Target: SET domain protein from Rosistilla

Target sequence: MLKSETSPTTDDEPGPAVNVQSTPIGNGVFADQDFRAHDVVGWITGKIHDDPNYGSEYCIDIGEKATLEPDAPFRFLNHCCEPNCQFTWDEYEDQPDAIPEVYLLALRDIEAGEQLTIDYNWAAECAIPCRCGAETCRGWIVTLDEIDQLPANNK

Starting binder sequence: RRPRRLTDFAAIGFGRVRRRLVEAIRALRQLLKEDPGDEEARAELEAAIEEIYAIQAAQMREAGLEPPEQ

The predicted pose of the binder on its target:
Amino acid sequence: MLKSETSPTTDDEPGPAVNVQSTPIGNGVFADQDFRAHDVVGWITGKIHDDPNYGSEYCIDIGEKATLEPDAPFRFLNHCCEPNCQFTWDEYEDQPDAIPEVYLLALRDIEAGEQLTIDYNWAAECAIPCRCGAETCRGWIVTLDEIDQLPANNK
Amino acid sequence: RRPRRLTDFAAIGFGRVRRRLVEAIRALRQLLKEDPGDEEARAELEAAIEEIYAIQAAQMREAGLEPPEQ
Repeated sequence: MLKSETSPTTDDEPGPAVNVQSTPIGNGVFADQDFRAHDVVGWITGKIHDDPNYGSEYCIDIGEKATLEPDAPFRFLNHCCEPNCQFTWDEYEDQPDAIPEVYLLALRDIEAGEQLTIDYNWAAECAIPCRCGAETCRGWIVTLDEIDQLPANNK
Repeated sequence: RRPRRLTDFAAIGFGRVRRRLVEAIRALRQLLKEDPGDEEARAELEAAIEEIYAIQAAQMREAGLEPPEQ
């Protein structure tokens, strides 16, 4: 199977081996190749905003000093209660003011063609119903630690 | 120092606005437990809750769901 051959990205690395497709619940991000557990699938590029009041439906809280407005494709990552990927970044004690470089990490082996998903990790106050379809679906898009604060099936 | 992963910051959607609203709601609820007659805190709590509802409605529409009931 061929890797992603050409990316329209002009940055210092080839574009990630993923693509965006429509699904019944909206756009989603899909693997173009196999990934192994702990692979870096790609870096989340985008614009950094200092304004703490900046908010969009896609922007990511990357700590006390910055908000990331992500570019495609990873702005279209969907939630799953049993995710196969995770947003993360590295922090270094000797660089406490550095803006993190966010990347997508595979949590398990992923086959080409699978949808890539993350746990959105939302607080209970802002949970919404979840339709991810996972066997262990929480019923809500919410951090696992706080599911007990929500009514069962929002009733 | 060692690299680390910070999943509690990586919530997609509304960035630091979401975190700040949640923190405010939790702090205001605690204040109102100690002083239930603090009307300024109650008004601030109600305003923050309305902002959370607006965020939820936006996220539900993005996910192809009906917004929360009014």

Every structure and every effect on binding described here is a computational prediction, not a measurement.

## Variant 1: R1K, R5H, R16L

Do R1K, R5H and R16L together damage binding? In the starting binder, our first reference, R1 rests against target Y92 and R5 only grazes the target. R16, on the first helix, hydrogen-bonds to target T67 and the backbone of H49, D50, D51, E64 and A66.

Prediction: They do; binding suffers badly. K1 keeps its contact and H5 gains a backbone hydrogen bond to target T88. L16 lies against target D50, P52 and T67 and forms a backbone bond with Y54, but the arginine's network is gone. That loss is the likeliest cause, though the swaps are not separated.

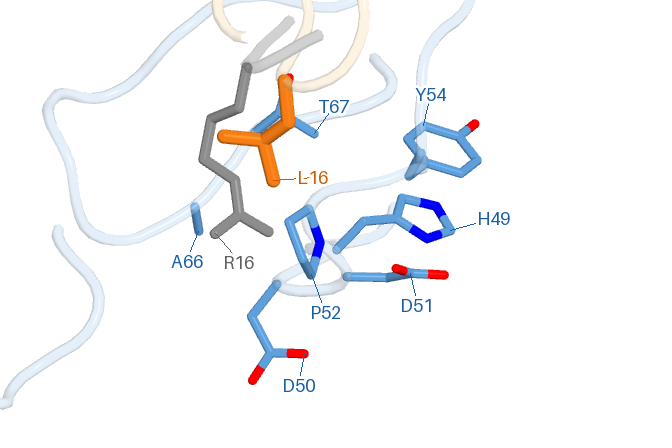
R16L near target H49, D50, P52 and T67, with the old side chain gray, the new one orange and target residues blue. The close-ups each come from a single predicted structure, whose polar contacts are dashed; a bond that most other predictions lack is treated as absent in the text.

## Variant 2: R16W

Is R16W something I'd regret ordering? Besides making hydrogen bonds, binder R16 nestles against target P52, D61 and A66.

Prediction: Probably; binding gets much worse. The binder cannot be placed reliably on the target. A rigid indole presumably cannot replace arginine's long reach and its ability to donate hydrogen bonds in several directions.

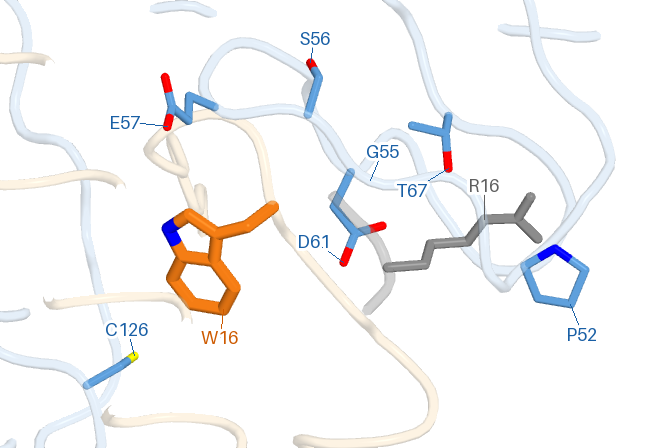
R16W laid onto the reference pose, near target P52, D61 and T67.

## Variant 3: G13P, F14L, R19E

Quick sanity check on G13P, F14L and R19E: gain, loss, or wash? Binder G13 and F14 form backbone hydrogen bonds with target C59 and S56, respectively, and R19 forms a salt bridge with target D61.

Prediction: A large loss, with no trustworthy bound structure. Proline lacks a backbone NH, and glutamate would put a negative charge beside target D61. Either could hurt, and the part F14L plays is unknown.

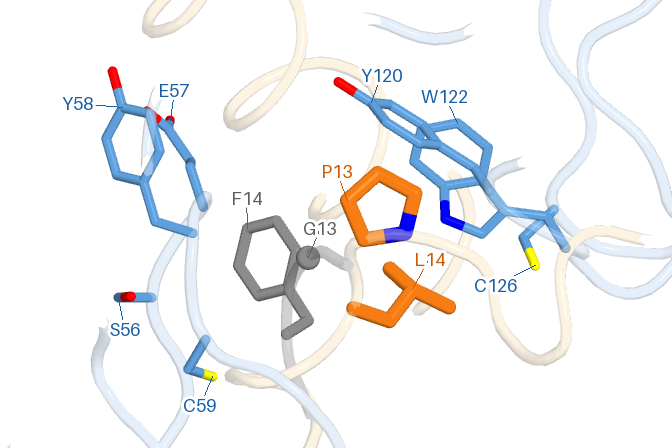
F14L and G13P laid onto the reference pose, near target S56, C59 and W122.

## Variant 4: R4K, R20Y, L65D

With R4K, R20Y and L65D, is binding tightened or loosened? Binder R4 pairs with target E91, R20 hydrogen-bonds to target P52 and N53, and L65 leans on target P129 and R131.

Prediction: Greatly loosened, by the look of it. No dependable arrangement emerges. Aspartate seems a poor substitute for leucine's nonpolar contact, but any of the swaps could contribute.

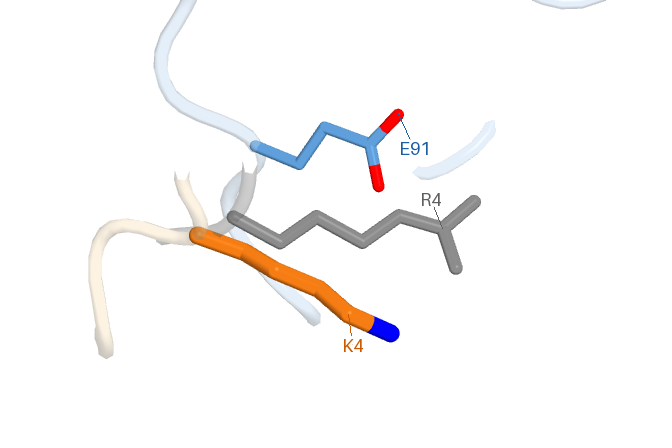
R4K beside target E91.

## Variant 5: T7N

Does T7N damage binding? T7 sits in the binder's N-terminal loop, against target Q86.

Prediction: It doesn't; binding is about level, and the reference stays. N7 touches target W89 and makes a backbone hydrogen bond to T88. One small polar residue appears to serve as well as another here.

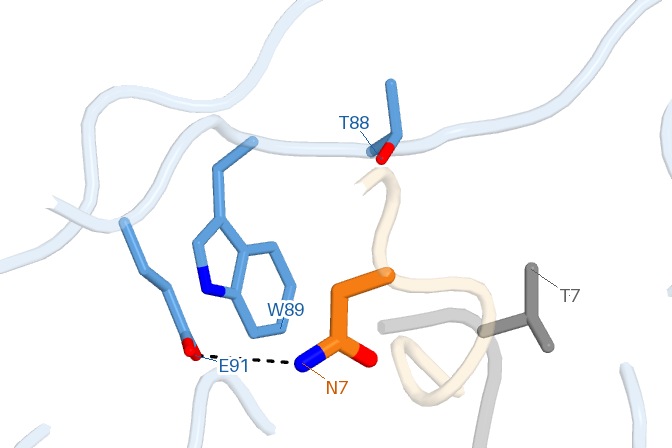
T7N near target T88, W89 and E91, with the old binder laid onto the new pose.

## Variant 6: I25F

Would I regret ordering I25F? Binder I25, on the first helix, only brushes target E125.

Prediction: Probably; binding gets far worse, and the binder's placement becomes uncertain. So light a contact doesn't explain this. The larger ring might disturb the binder's own packing.

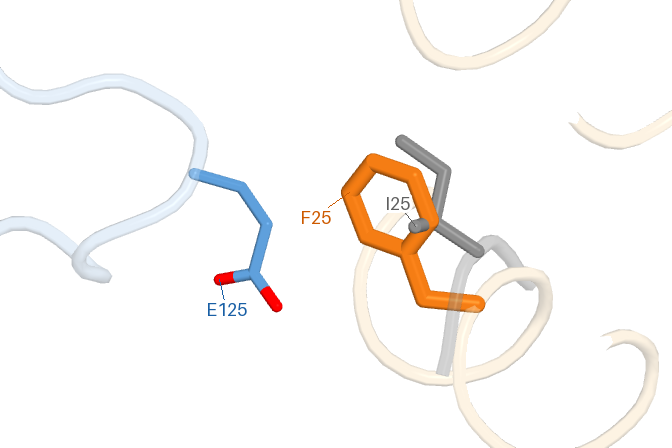
I25F laid onto the reference pose, beside target E125.

## Variant 7: R1N, V17T, R19Y

Are R1N, V17T and R19Y a gain, a loss, or a wash? Binder R1 touches target Y92 and V17 touches target N53. R19 pairs with target D61 and hydrogen-bonds to the G63 backbone.

Prediction: A large loss. No reliable complex is available to inspect. Tyrosine cannot reproduce the salt bridge to target D61, which makes R19Y a plausible but unproven cause.

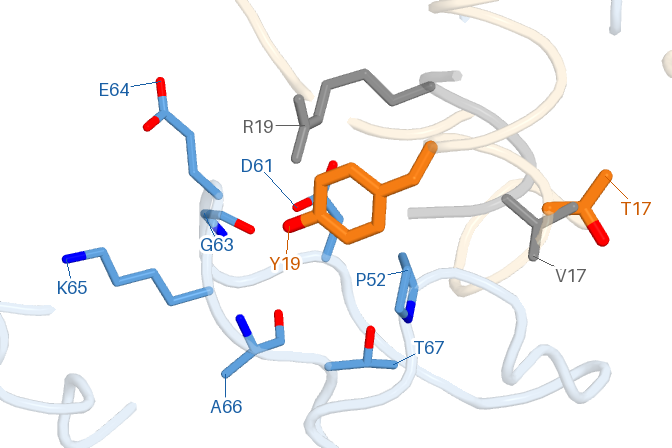
R19Y and V17T laid onto the reference pose, near target P52, D61 and G63.

## Variant 8: E62R

Does E62R tighten or loosen binding? Binder E62, on the second helix, touches and hydrogen-bonds to target Y58, and lies close to the likewise negative target E57.

Prediction: It appears to tighten it, and this variant becomes the reference. R62 still rests on target Y58 and now hydrogen-bonds to Y120 and the E57 backbone. Relief of charge repulsion, together with these new bonds, probably explains the gain. Elsewhere, binder I12 reaches target L77 and binder R19 pairs with target E64.

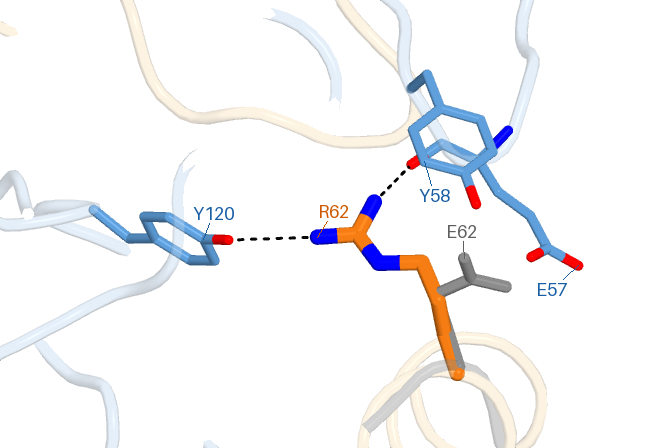
E62R among target E57, Y58 and Y120.

## Variant 9: F9H, G13F, R62K

Do F9H, G13F and R62K harm binding? In the new reference, binder F9 touches target D61, G13 bonds to the target C59 backbone, and R62 engages target E57, Y58 and Y120.

Prediction: They do, severely, and the binder shifts. H9 meets target T88 and W89, while K62 holds only target Y58. F13 lies against target I60, F87, I118 and Y120, and binder I12 loses some of its contacts. The new ring may be competing for its neighbour's pocket, although the other swaps could matter too.

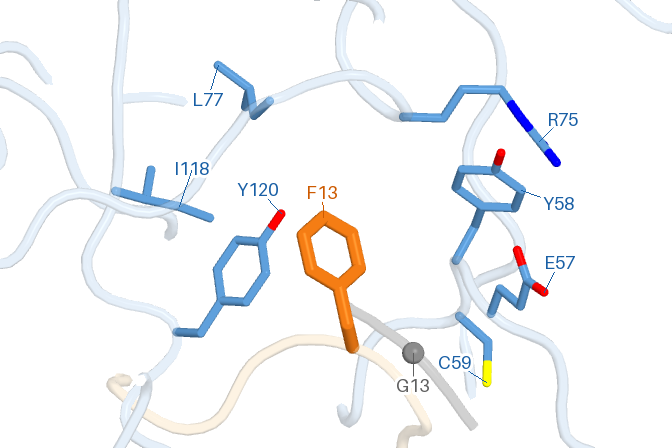
G13F near target C59, L77, I118 and Y120.

## Variant 10: R5P

Is R5P a swap I'd regret? Binder R5 only skims target T88 and W89.

Prediction: Not really; binding is essentially unchanged, and the swap is not kept. P5 makes similarly faint contact, suggesting that this loop position asks little of its side chain.

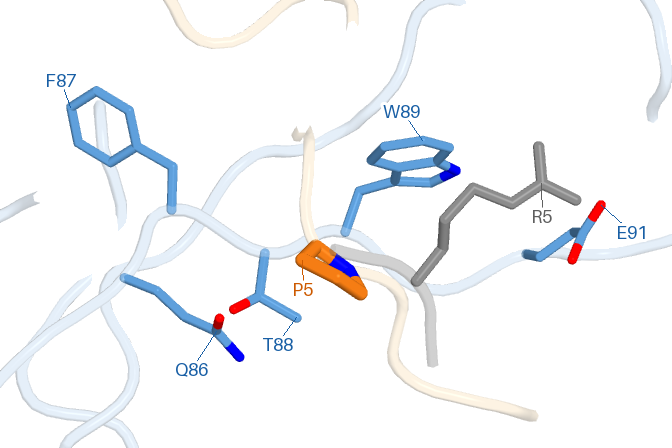
R5P near target Q86, F87, T88 and W89.

## Variant 11: R16Q

Quick check on R16Q: gain, loss, or wash? Binder R16 still hydrogen-bonds to target T67 and the backbone of H49, D50, D51, E64 and A66.

Prediction: Loss. Q16 keeps only the bond to target T67, and binder I12 slips away from target I60 and L77. Polarity alone seems insufficient: glutamine is shorter and neutral, and apparently cannot bridge these target loops as arginine does.

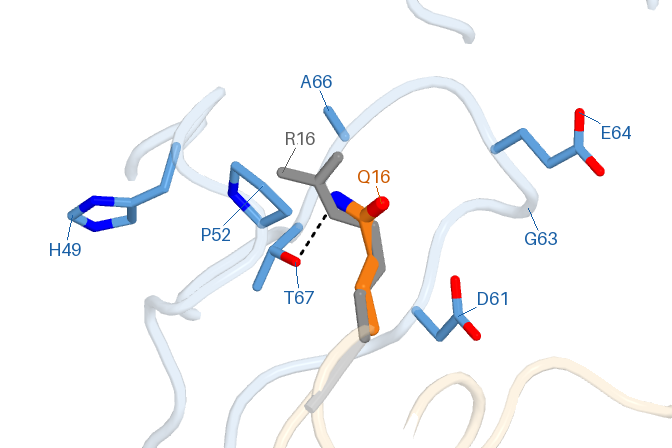
R16Q near target H49, E64, A66 and T67.

## Variant 12: I12V

With I12V, is binding tightened or loosened? Binder I12 occupies a hydrophobic pocket lined by target Y58, I60, L77, F87, I118 and Y120, and its backbone hydrogen-bonds to target W122.

Prediction: Seemingly neither, so the reference keeps isoleucine. V12 retains target F87, Y120 and the bond to W122. Those may be enough, or new contacts may compensate, including a backbone bond between binder A11 and target D61.

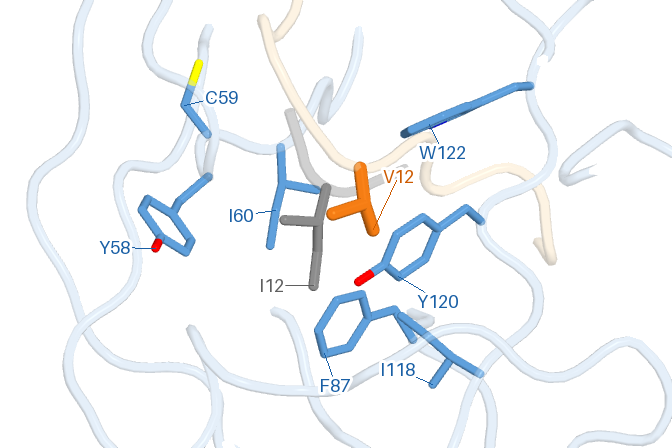
I12V among target I60, F87, Y120 and W122.

## Variant 13: R4N, F9W, G15L

Do R4N, F9W and G15L damage binding? In this reference, binder R4 hardly meets the target, F9 touches target D61, and G15 shares a backbone hydrogen bond with target C59.

Prediction: They do; binding suffers greatly. N4 gains a backbone bond with target E91, and W9 only grazes target W89. L15 keeps its backbone bond and presses on target C59 and D61, while binder R16 loses its bonds to target H49 and D50. Bulk at position 15 may dislodge that arginine, but the swap is not tested alone.

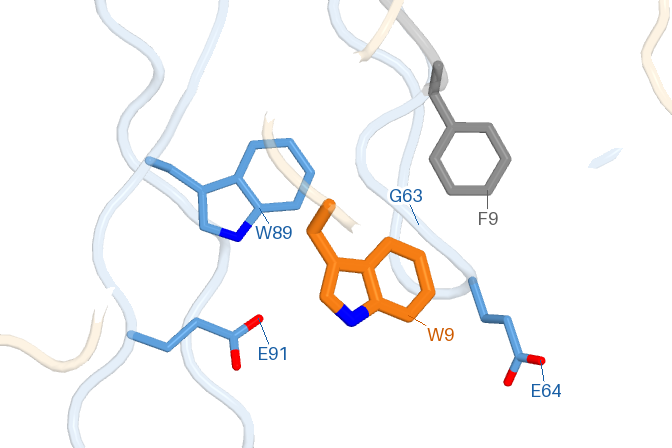
F9W near target E64, W89 and E91, with the old binder laid onto the new pose.

## Variant 14: R26K

Would ordering R26K be cause for regret? Binder R26, on the first helix, forms salt bridges with target E125 and E146.

Prediction: Probably; binding gets worse. K26 scarcely reaches either glutamate, and binder Q56 loses its bond to the target E125 backbone. The charge is preserved, so arginine's length and broad guanidinium group are the likely advantages.

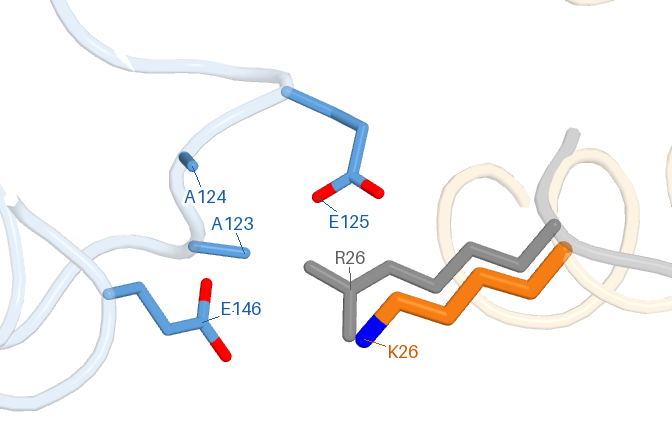
R26K near target E125 and E146.

## Variant 15: G13T, R26H, R62M

Gain, loss, or wash for G13T, R26H and R62M? Binder G13 bonds to target C59, R26 pairs with target E125 and E146, and R62 hydrogen-bonds to target E57 and Y120.

Prediction: A large loss, leaving no convincing bound position. Each swap offers a possible reason: threonine may crowd the loop, histidine is short and mostly neutral, and methionine's side chain cannot donate hydrogen bonds.

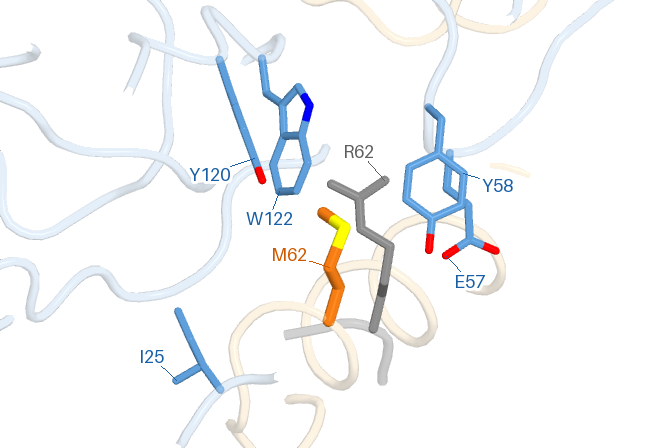
R62M near target E57, Y58, Y120 and W122.

## Variant 16: I12W, R16M, L65Y

Do I12W, R16M and L65Y tighten or loosen binding? Binder I12 fills the pocket around target F87, R16 links the target loops around D50 and E64, and L65 touches target P129 and R131.

Prediction: They appear to loosen it sharply, and the binder moves. W12 sits outside the pocket against target A123, and binder F14 takes its place. M16 merely brushes target S56, while Y65 keeps leucine's partners. An oversized pocket residue and the lost arginine network are both plausible causes.

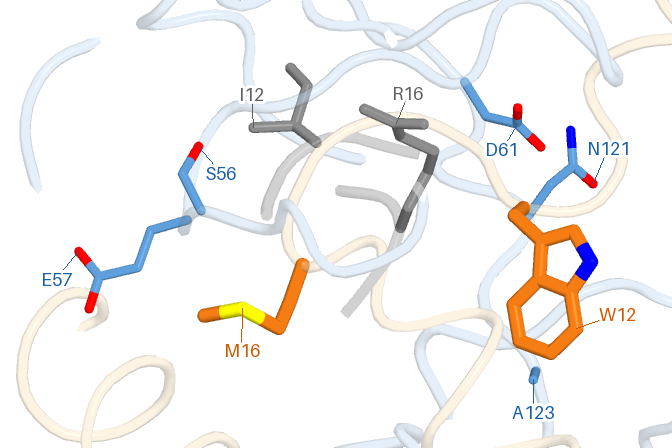
R16M and I12W near target S56, D61 and A123, with the old binder laid onto the new pose.

## Variant 17: R5K

Does R5K hurt binding? Binder R5 has only glancing contact with target T88 and W89.

Prediction: It doesn't; binding is stable, and the reference stands. K5 is just as peripheral. As with proline, there seems to be little here to lose.

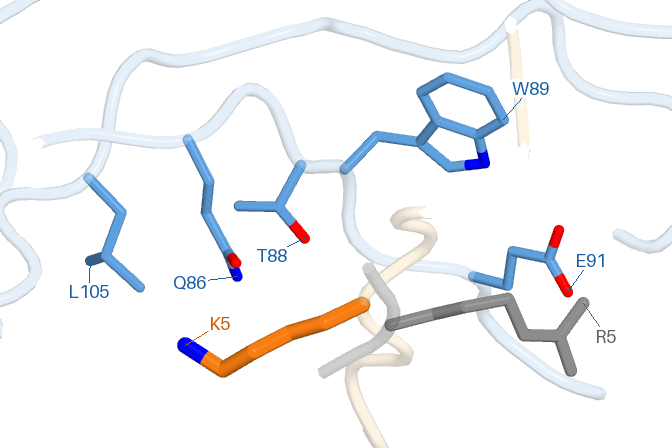
R5K near target Q86, T88 and W89.

## Variant 18: R4P, R19E, R20K

Would I regret ordering R4P, R19E and R20K together? Binder R4 skims the target, R19 forms salt bridges with target D61 and E64, and R20 hydrogen-bonds to target N53 and the P52 backbone.

Prediction: Probably; binding weakens. P4 remains marginal, K20 keeps only target N53, and E19 loses the salt bridges. Binder G15 also lets go of target C59. Reversing a charge beside acidic target residues is the likeliest explanation, though the other swaps may add to it.

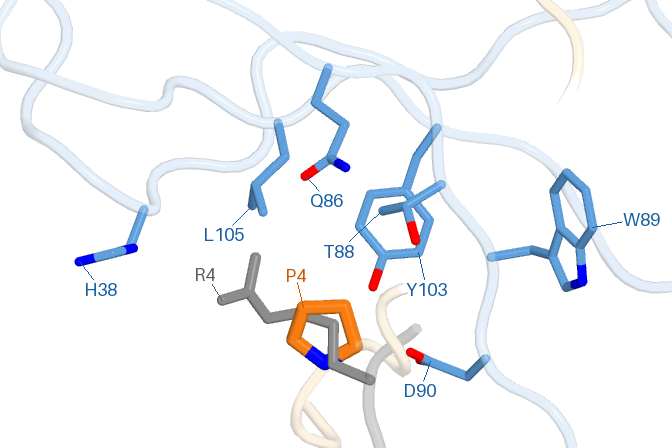
R4P near target T88, W89 and D90.

## Variant 19: A10D, R18Q, I49K

Quick sanity check on A10D, R18Q and I49K: gain, loss, or wash? Binder A10 grazes target I60 and D61, and R18 lies against target W122 and C126. I49, on the binder's second helix, has no lasting target contact.

Prediction: Gain, and all three swaps enter the reference. D10 now touches target N121, Q18 keeps target C126, and K49 still makes no steady contact. Binder R16 loses its bond to target A66, and R19 its salt bridge with target E64. These contacts don't readily explain the gain, and no single swap can be credited.

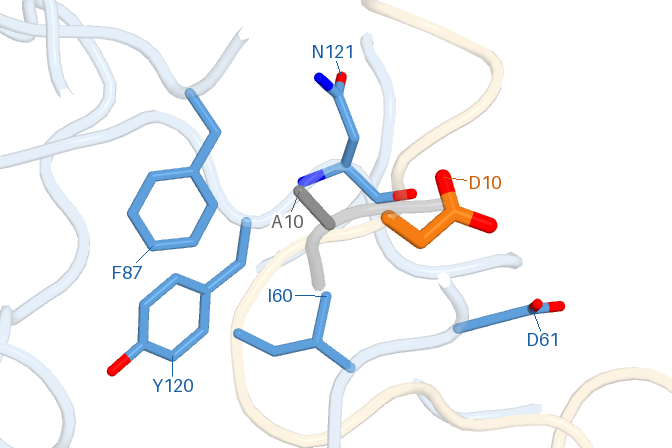
A10D near target I60, D61 and N121.

## What does this target want from a binder?

The best design is variant 19, which carries A10D, R18Q, I49K and E62R and is predicted to bind far better than the start.

Final binder sequence: RRPRRLTDFDAIGFGRVQRRLVEAIRALRQLLKEDPGDEEARAELEAAKEEIYAIQAAQMRRAGLEPPEQ

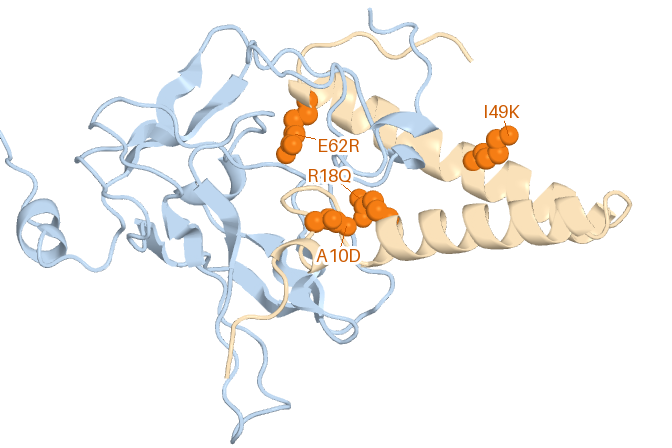
The whole final complex, with the target pale blue, the binder pale orange and side chains that differ from the start as orange spheres.

The predictions favor arginine facing the target's acidic side chains and exposed backbone. Single swaps support this at binder position 16, between the target loops around D50 and E64; at 26, beside target E125 and E146; and at 62, beside target E57, Y58 and Y120. Binder R19, opposite target D61, probably belongs with them, though it changes only alongside other swaps.

They also favor a compact binder loop, with isoleucine or valine at 12 against target F87 and Y120. Combined swaps suggest keeping glycine at 13 and 15, near target C59, and a nonpolar residue at 65, against target P129. Binder D10, Q18 and K49 are favored as a set, while positions 5 and 7 tolerate the single swaps tried.

The predictions argue against replacing the key arginines, even with lysine at 26, and against negative charge facing target E57. They also disfavor phenylalanine at binder position 25 and, less certainly, glutamate at 19 or bulky side chains at 12, 13 and 15.